The starting design was a 77-residue minibinder modelled against an acyl-CoA thioesterase from Bacillaceae. Its first strand paired with a target strand through backbone hydrogen bonds, while its second helix lay across a neighbouring, mostly helical surface.

Starting binder: GEVHTVIFFLRVPPERVDKSIEAFRKFAGELDPNSKLEVEKVSDDEIKVKVTYESDSEYEAEEVIGSIMRELFKLVN

Target: MGKSSIRGNEYQTKVNFGDCDPAGIVFYPNFYRWMDQSTHHYFTALGHPTSHLVMKEKIGMPIVEAKCQFHSPLLFDDIVTIHSTIIEMKNKVFTINHDFYKDGKKVAGGYEVRVWCDMSSENMKAVTIPNDIRNAINHTESLV

Computed backbone of the complex, before any changes:
């Protein structure tokens, strides 16, 4: 009792010309790119940047499932704010939720299911999420 | 260089929120010029933190911000 934890992070990005189709509407795979980037920011906020995990600890977090639902289009030059929270924490697997906002209105929502993997050998192996990481996360703050 | 920003929300036991904010702001005054730490109490059990670091290297920025975050977790626990 009495330990502090991360409820979530906020990641903001701007829609670039290259993110859009010819009509100026965001090409949908970019939502998945932004979910991935927001997850990286989440782990930076935990004090465990994904670059450090990969390069120094040989830990990867490959996605095994991702889904995004699109409610309203995003356009060139829009500012997108992504709120990300971990909504489920299993022994070796976690689910991170991402809600996309434009001008305070939710325009999309999705999630990623990721596995904590040891990459020190040629074959990636799922391993237990360390307690210091697990304990820093407040997964009961689900937005779903 | 480029400005790198991480914004996050900490859930903190209510009895420690004010002390944690005081500690965070003291720590913010000790950061080097390329770093900035802004702290806001958003409720009786929640703190919003914004960490900014100026660098041309994304890897360096992630390492520095991660290090700052580890210090904040020590201060709040």

Along the strand, binder I7, F9 and R11 paired with the target stretch from S5 to E10. From the helix, binder E62, I65, M69 and F73 rested on target P49, T44, A45 and I6, respectively. All structures and effects came from a prediction model and its scoring of the interface, and none was confirmed by experiment. Each trial altered the best design so far, called the parent.

Trial 1 made the change E62V in the second helix, and computed binding went down sharply. The glutamate had lain against target P49 and hydrogen-bonded to target S51. With valine, the binder could not be placed reliably. A short, nonpolar side chain cannot make that bond, which may have helped to position the helix.

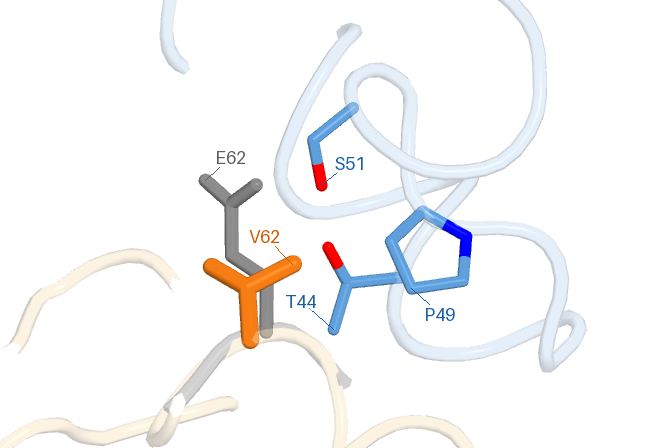
E62V near target T44, P49 and S51, with the old side chain in gray, the new one in orange and target residues in blue. The close-ups each come from a single predicted structure, whose polar contacts are dashed; the discussion ignores those that don't recur across predictions.

Trial 2 introduced E46A in the third strand, with a negative predicted effect. Alanine gave up both the packing and the salt bridge with target R7. The binder also shifted, losing the backbone bonds from its F9 to target R7 and from its R11 to target S5. A side chain that reaches target R7 probably helps to steady the strand pairing.

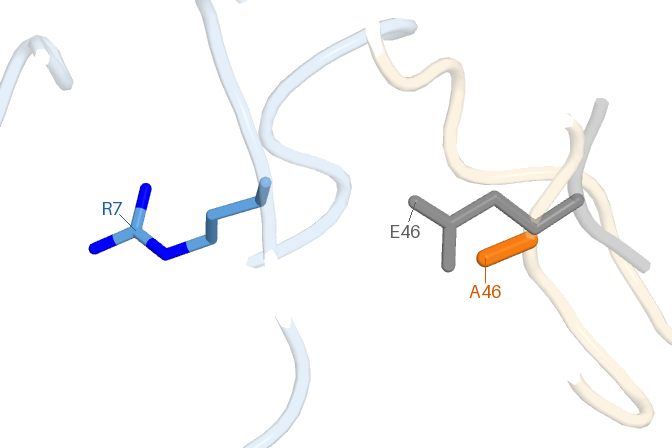
E46A beside target R7.

Trial 3, F73R in the second helix, was far superior by the score and became the parent. Phenylalanine had packed against target I6 and L46, whereas arginine hydrogen-bonded to the backbone of target S4 and leaned on target A136. Binder L10 also reached target S4, although binder V76 lost its backbone bond there. A flexible side chain with a polar tip may suit this exposed backbone better than a rigid ring does.

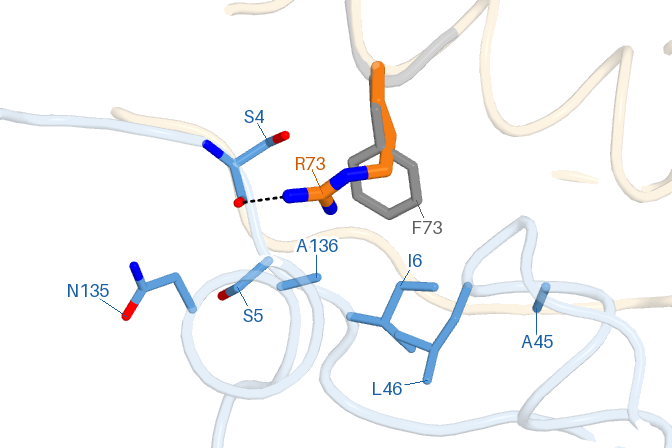
F73R with target S4, I6, L46 and A136.

Trial 4 put I7Y into the first strand, and computed binding went down steeply. Tyrosine kept the backbone bond and packing with target E10, and binder K48 gained a salt bridge to that residue. However, binder T5 lost a bond to target H41, and binder V6 came off target A45. The larger ring may have disturbed the seating of this end of the strand.

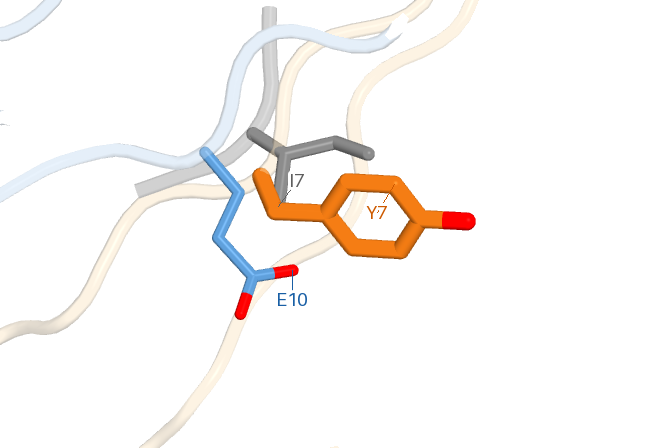
I7Y beside target E10.

Trial 5 combined R11D in the first strand with P13N in the following loop, and the predicted effect was strongly negative. Aspartate replaced a like-charge approach to target R7 with a salt bridge and added a hydrogen bond to target N138. Asparagine lost proline's contact with target G2. Losing that contact, or proline's rigidity, may have outweighed the new charge pair, but neither change was tested alone.

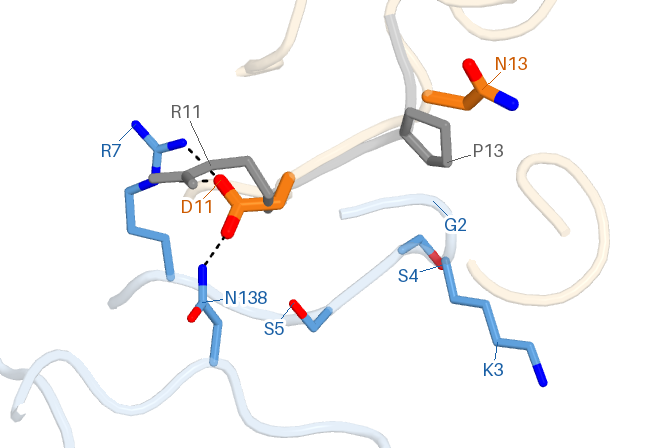
R11D and P13N with target G2, S5, R7 and N138.

Trial 6 paired I7T in the first strand with V12F in the loop, giving a design far inferior by the score. Threonine retained the contacts with target E10, while phenylalanine lost valine's faint touch on target S4. Binder L10 and R73 also lost contacts with that serine. This suggested a loosening near the target's N-terminus, though the blame could not be assigned to either change.

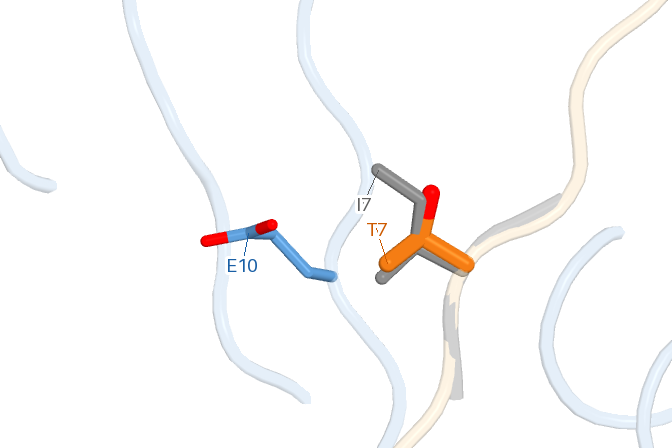
I7T beside target E10.

In trial 7, F9S in the first strand came with E63H in the second helix, and computed binding went far down. Binder F9 had made backbone bonds to target R7 and G8, and binder E63 had hydrogen-bonded to target H52. The variant had no dependable placement. Serine can make the same backbone bonds but may support the strand less well than phenylalanine, although its share in the loss was not isolated.

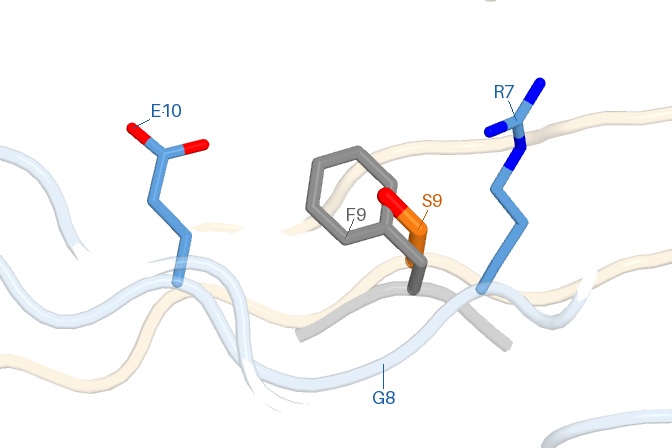
F9S with target R7, G8 and E10.

Trial 8 tested R11Y in the first strand, and the predicted effect was neutral, so the parent stayed. Tyrosine preserved the backbone bond to target S5 and packed against target R7. Removing the like charge brought no clear gain, suggesting that the repulsion had cost little.

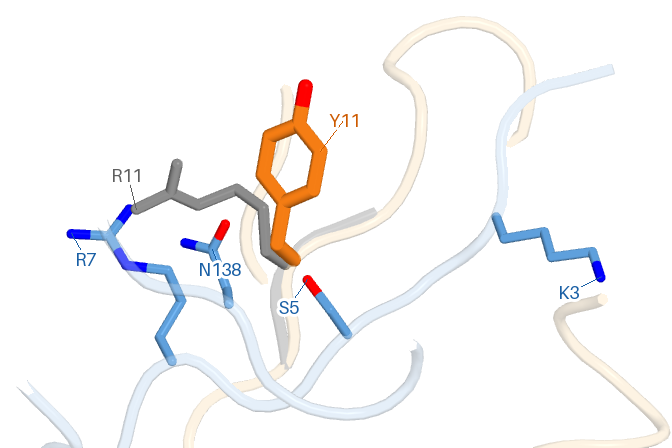
R11Y with target S5, R7 and N138.

Trial 9 made the first-strand change F8G, and computed binding went up greatly, so it was carried forward with F73R. The ring had packed against target I6, N9 and A45, whereas glycine only grazed target G8, N9 and A45. Next door, binder F9 gained packing along target G8, N9 and E10. Removing a bulky group plausibly let the strands settle together, even though binder L10 and N77 lost contacts with target S4.

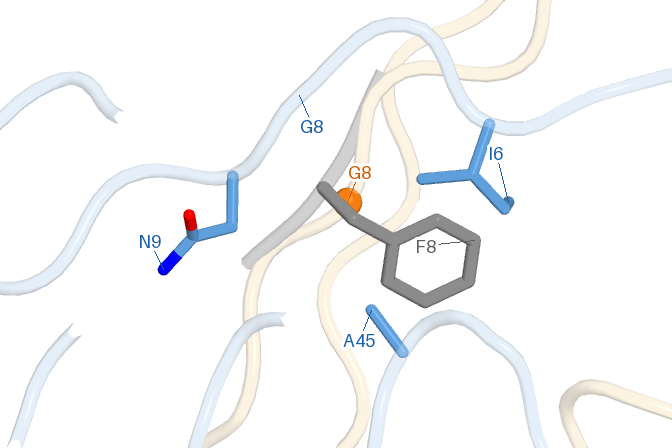
F8G with target I6, G8, N9 and A45.

Trial 10 joined E46D in the third strand to R73P in the second helix; it was level with the parent by the score and was not kept. Aspartate maintained the salt bridge to target R7. Proline only brushed target S4, giving up arginine's hydrogen bond and its contact with target A136. Unless the two changes offset each other, the earlier gain at position 73 may have owed more to removing phenylalanine than to adding arginine.

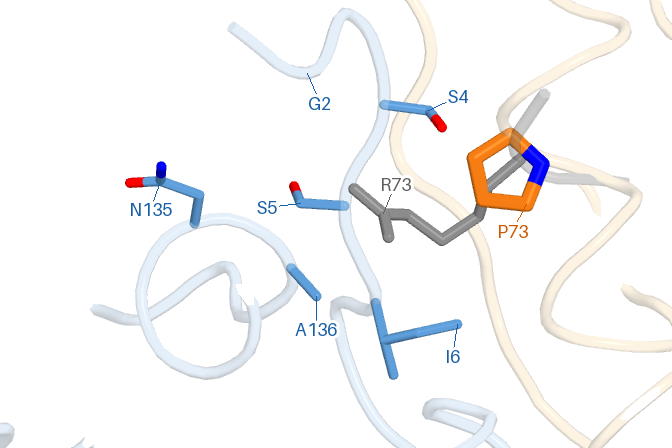
R73P with target S4, I6 and A136.

With I7V in trial 11, computed binding was about unchanged, and the parent stood. Valine held the same backbone bond and packing with target E10, so a smaller branched, nonpolar residue seemed sufficient on this strand. The salt bridge from binder K48 to target E10 reappeared, again without evident benefit.

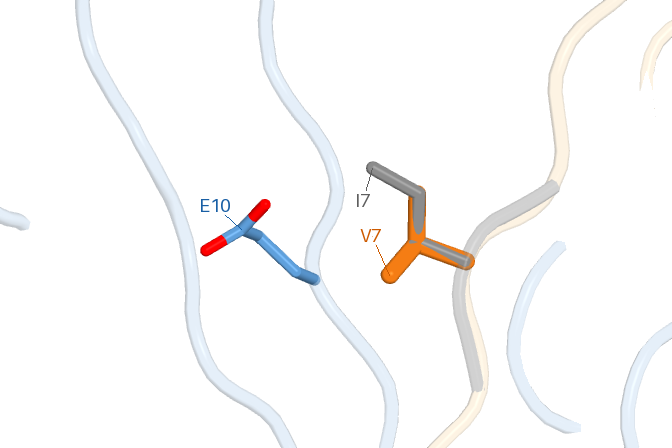
I7V beside target E10.

Trial 12 brought together E46N in the third strand and M69F in the second helix. The predicted effect was positive, and both entered the parent. Asparagine lost the salt bridge but still packed against target R7, and it hydrogen-bonded to the backbone of target L143. Phenylalanine sat on target A45, as methionine had. Binder F9 traded its packing on target G8, N9 and E10 for target L143 and V144, and binder V6 reached target H41. Engaging the target's C-terminal tail may have helped, but neither change could be credited alone.

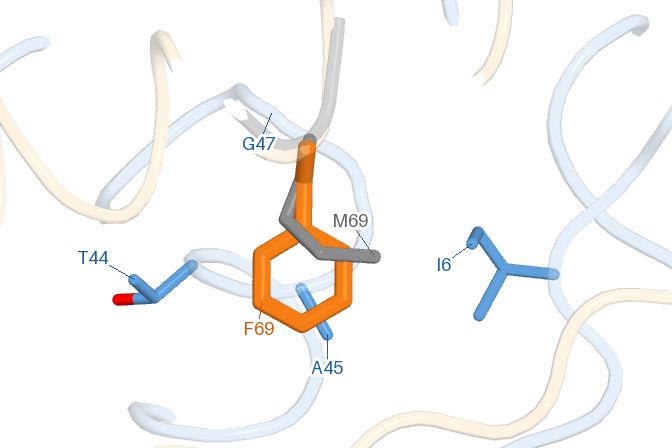
M69F with target I6, T44, A45 and G47.

Trial 13, R11W in the first strand, proved far inferior by the score. Tryptophan packed against target S5, R7 and T140 and bonded to the backbone of the last, but arginine's backbone bond to target S5 and its contact with target N138 were gone. Since tyrosine had preserved the pairing, the larger indole may have pulled this end of the strand out of line.

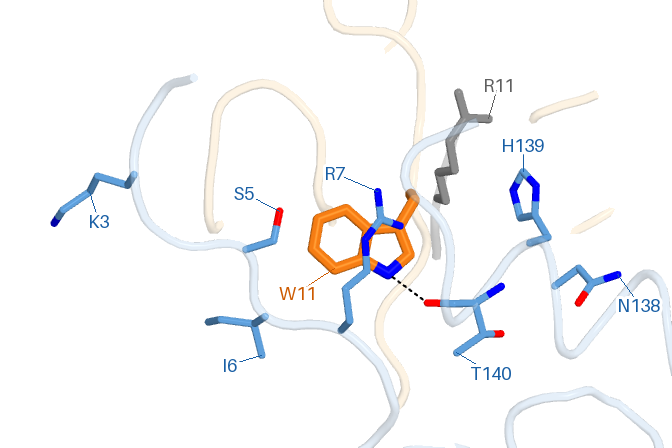
R11W with target S5, R7, N138 and T140.

Trial 14 placed G66A in the second helix, with no appreciable predicted effect, and the parent was retained. Glycine had only skimmed target T44, G47 and P49, while alanine packed against the latter two. There seemed to be room for a methyl group, but little reward for adding one.

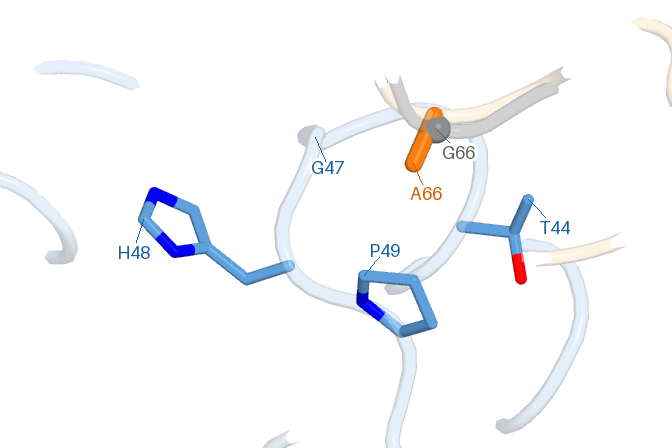
G66A with target T44, G47 and P49.

Trial 15 introduced L10R in the first strand, and computed binding went down by a wide margin. Leucine had rested on target I6, whereas arginine made only a glancing contact with target A45. Binder F9 also left the target's tail, and binder V6 left target H41. A charged group was probably a poor match for this nonpolar spot.

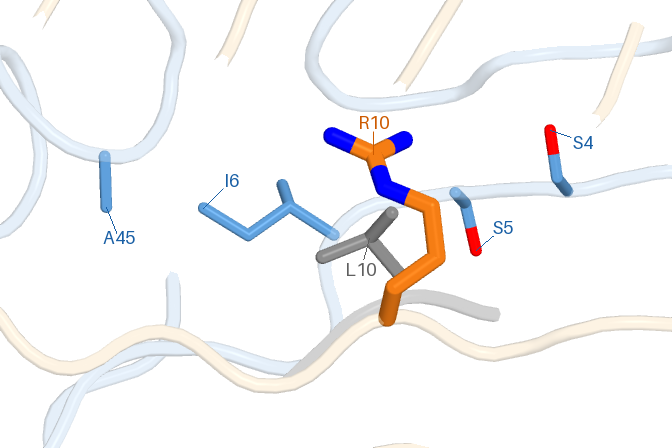
L10R with target S4, S5, I6 and A45.

Trial 16 combined R11A in the first strand with R70L in the second helix, and computed binding held steady, leaving the parent in place. Alanine kept the backbone bond to target S5 and the contacts with target R7 and N138. Leucine still lay against target G47, without arginine's hydrogen bond. Neither positive charge appeared essential.

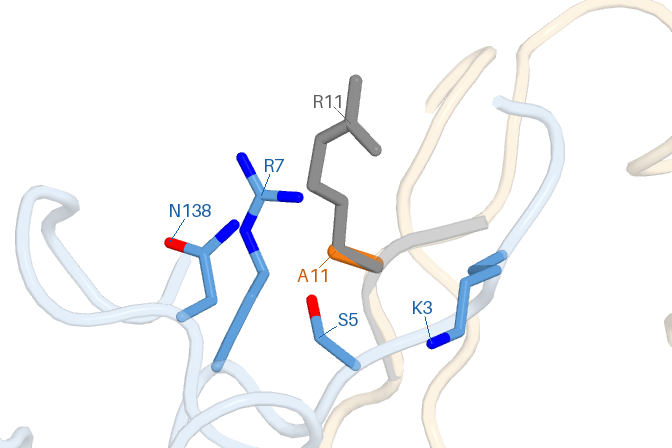
R11A with target S5, R7 and N138.

Trial 17 coupled E15A in the first helix with E63G in the second; it roughly tied with the parent by the score and was not adopted. Binder position 15 had no lasting target contact before or after. Glycine lost the hydrogen bond and most of the contact with target H52, but binder Y59 picked up both kinds of interaction, possibly compensating.

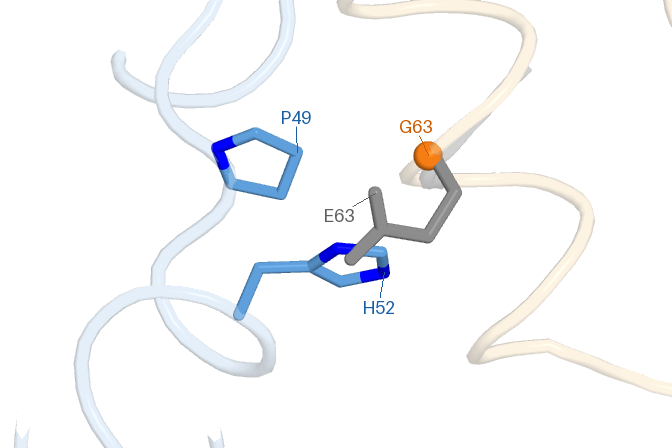
E63G with target P49 and H52.

The best design was the one from trial 12, carrying F8G, E46N, M69F and F73R, and it was far superior to the start by the score.

Final binder: GEVHTVIGFLRVPPERVDKSIEAFRKFAGELDPNSKLEVEKVSDDNIKVKVTYESDSEYEAEEVIGSIFRELRKLVN

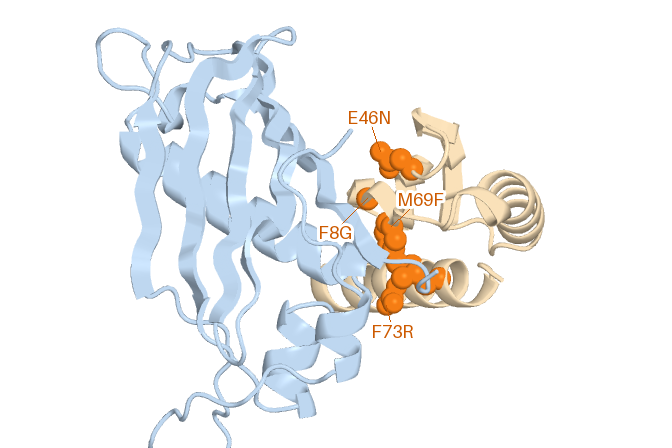
The final complex, with the target in pale blue, the binder in pale orange and the side chains that differ from the start as orange spheres.

For this target, the predictions favored a binder strand whose positions 7, 9 and 11 paired with the backbone of target S5 to E10. On that strand they preferred isoleucine or valine at 7, glycine over phenylalanine at 8, and nonpolar leucine at 10 against target I6. Phenylalanine at binder position 9 reached the target's tail, while position 11 accepted arginine, tyrosine or, in a paired change, alanine. Binder position 46 did best with a polar side chain that reached target R7, and a negative charge was not required.

On the second helix, the predictions favored glutamate at 62 against target P49 and S51, and arginine over phenylalanine at 73. The best design also kept nonpolar residues at 65 and 69 over target T44 and A45, while binder positions 63, 66 and 70 each tolerated a substitution. The changes to avoid, by the score, were E62V, E46A, I7Y, L10R and R11W, along with the pairs R11D with P13N, I7T with V12F, and F9S with E63H. Added salt bridges brought no evident predicted gain, and keeping the paired strand well seated appeared to matter more.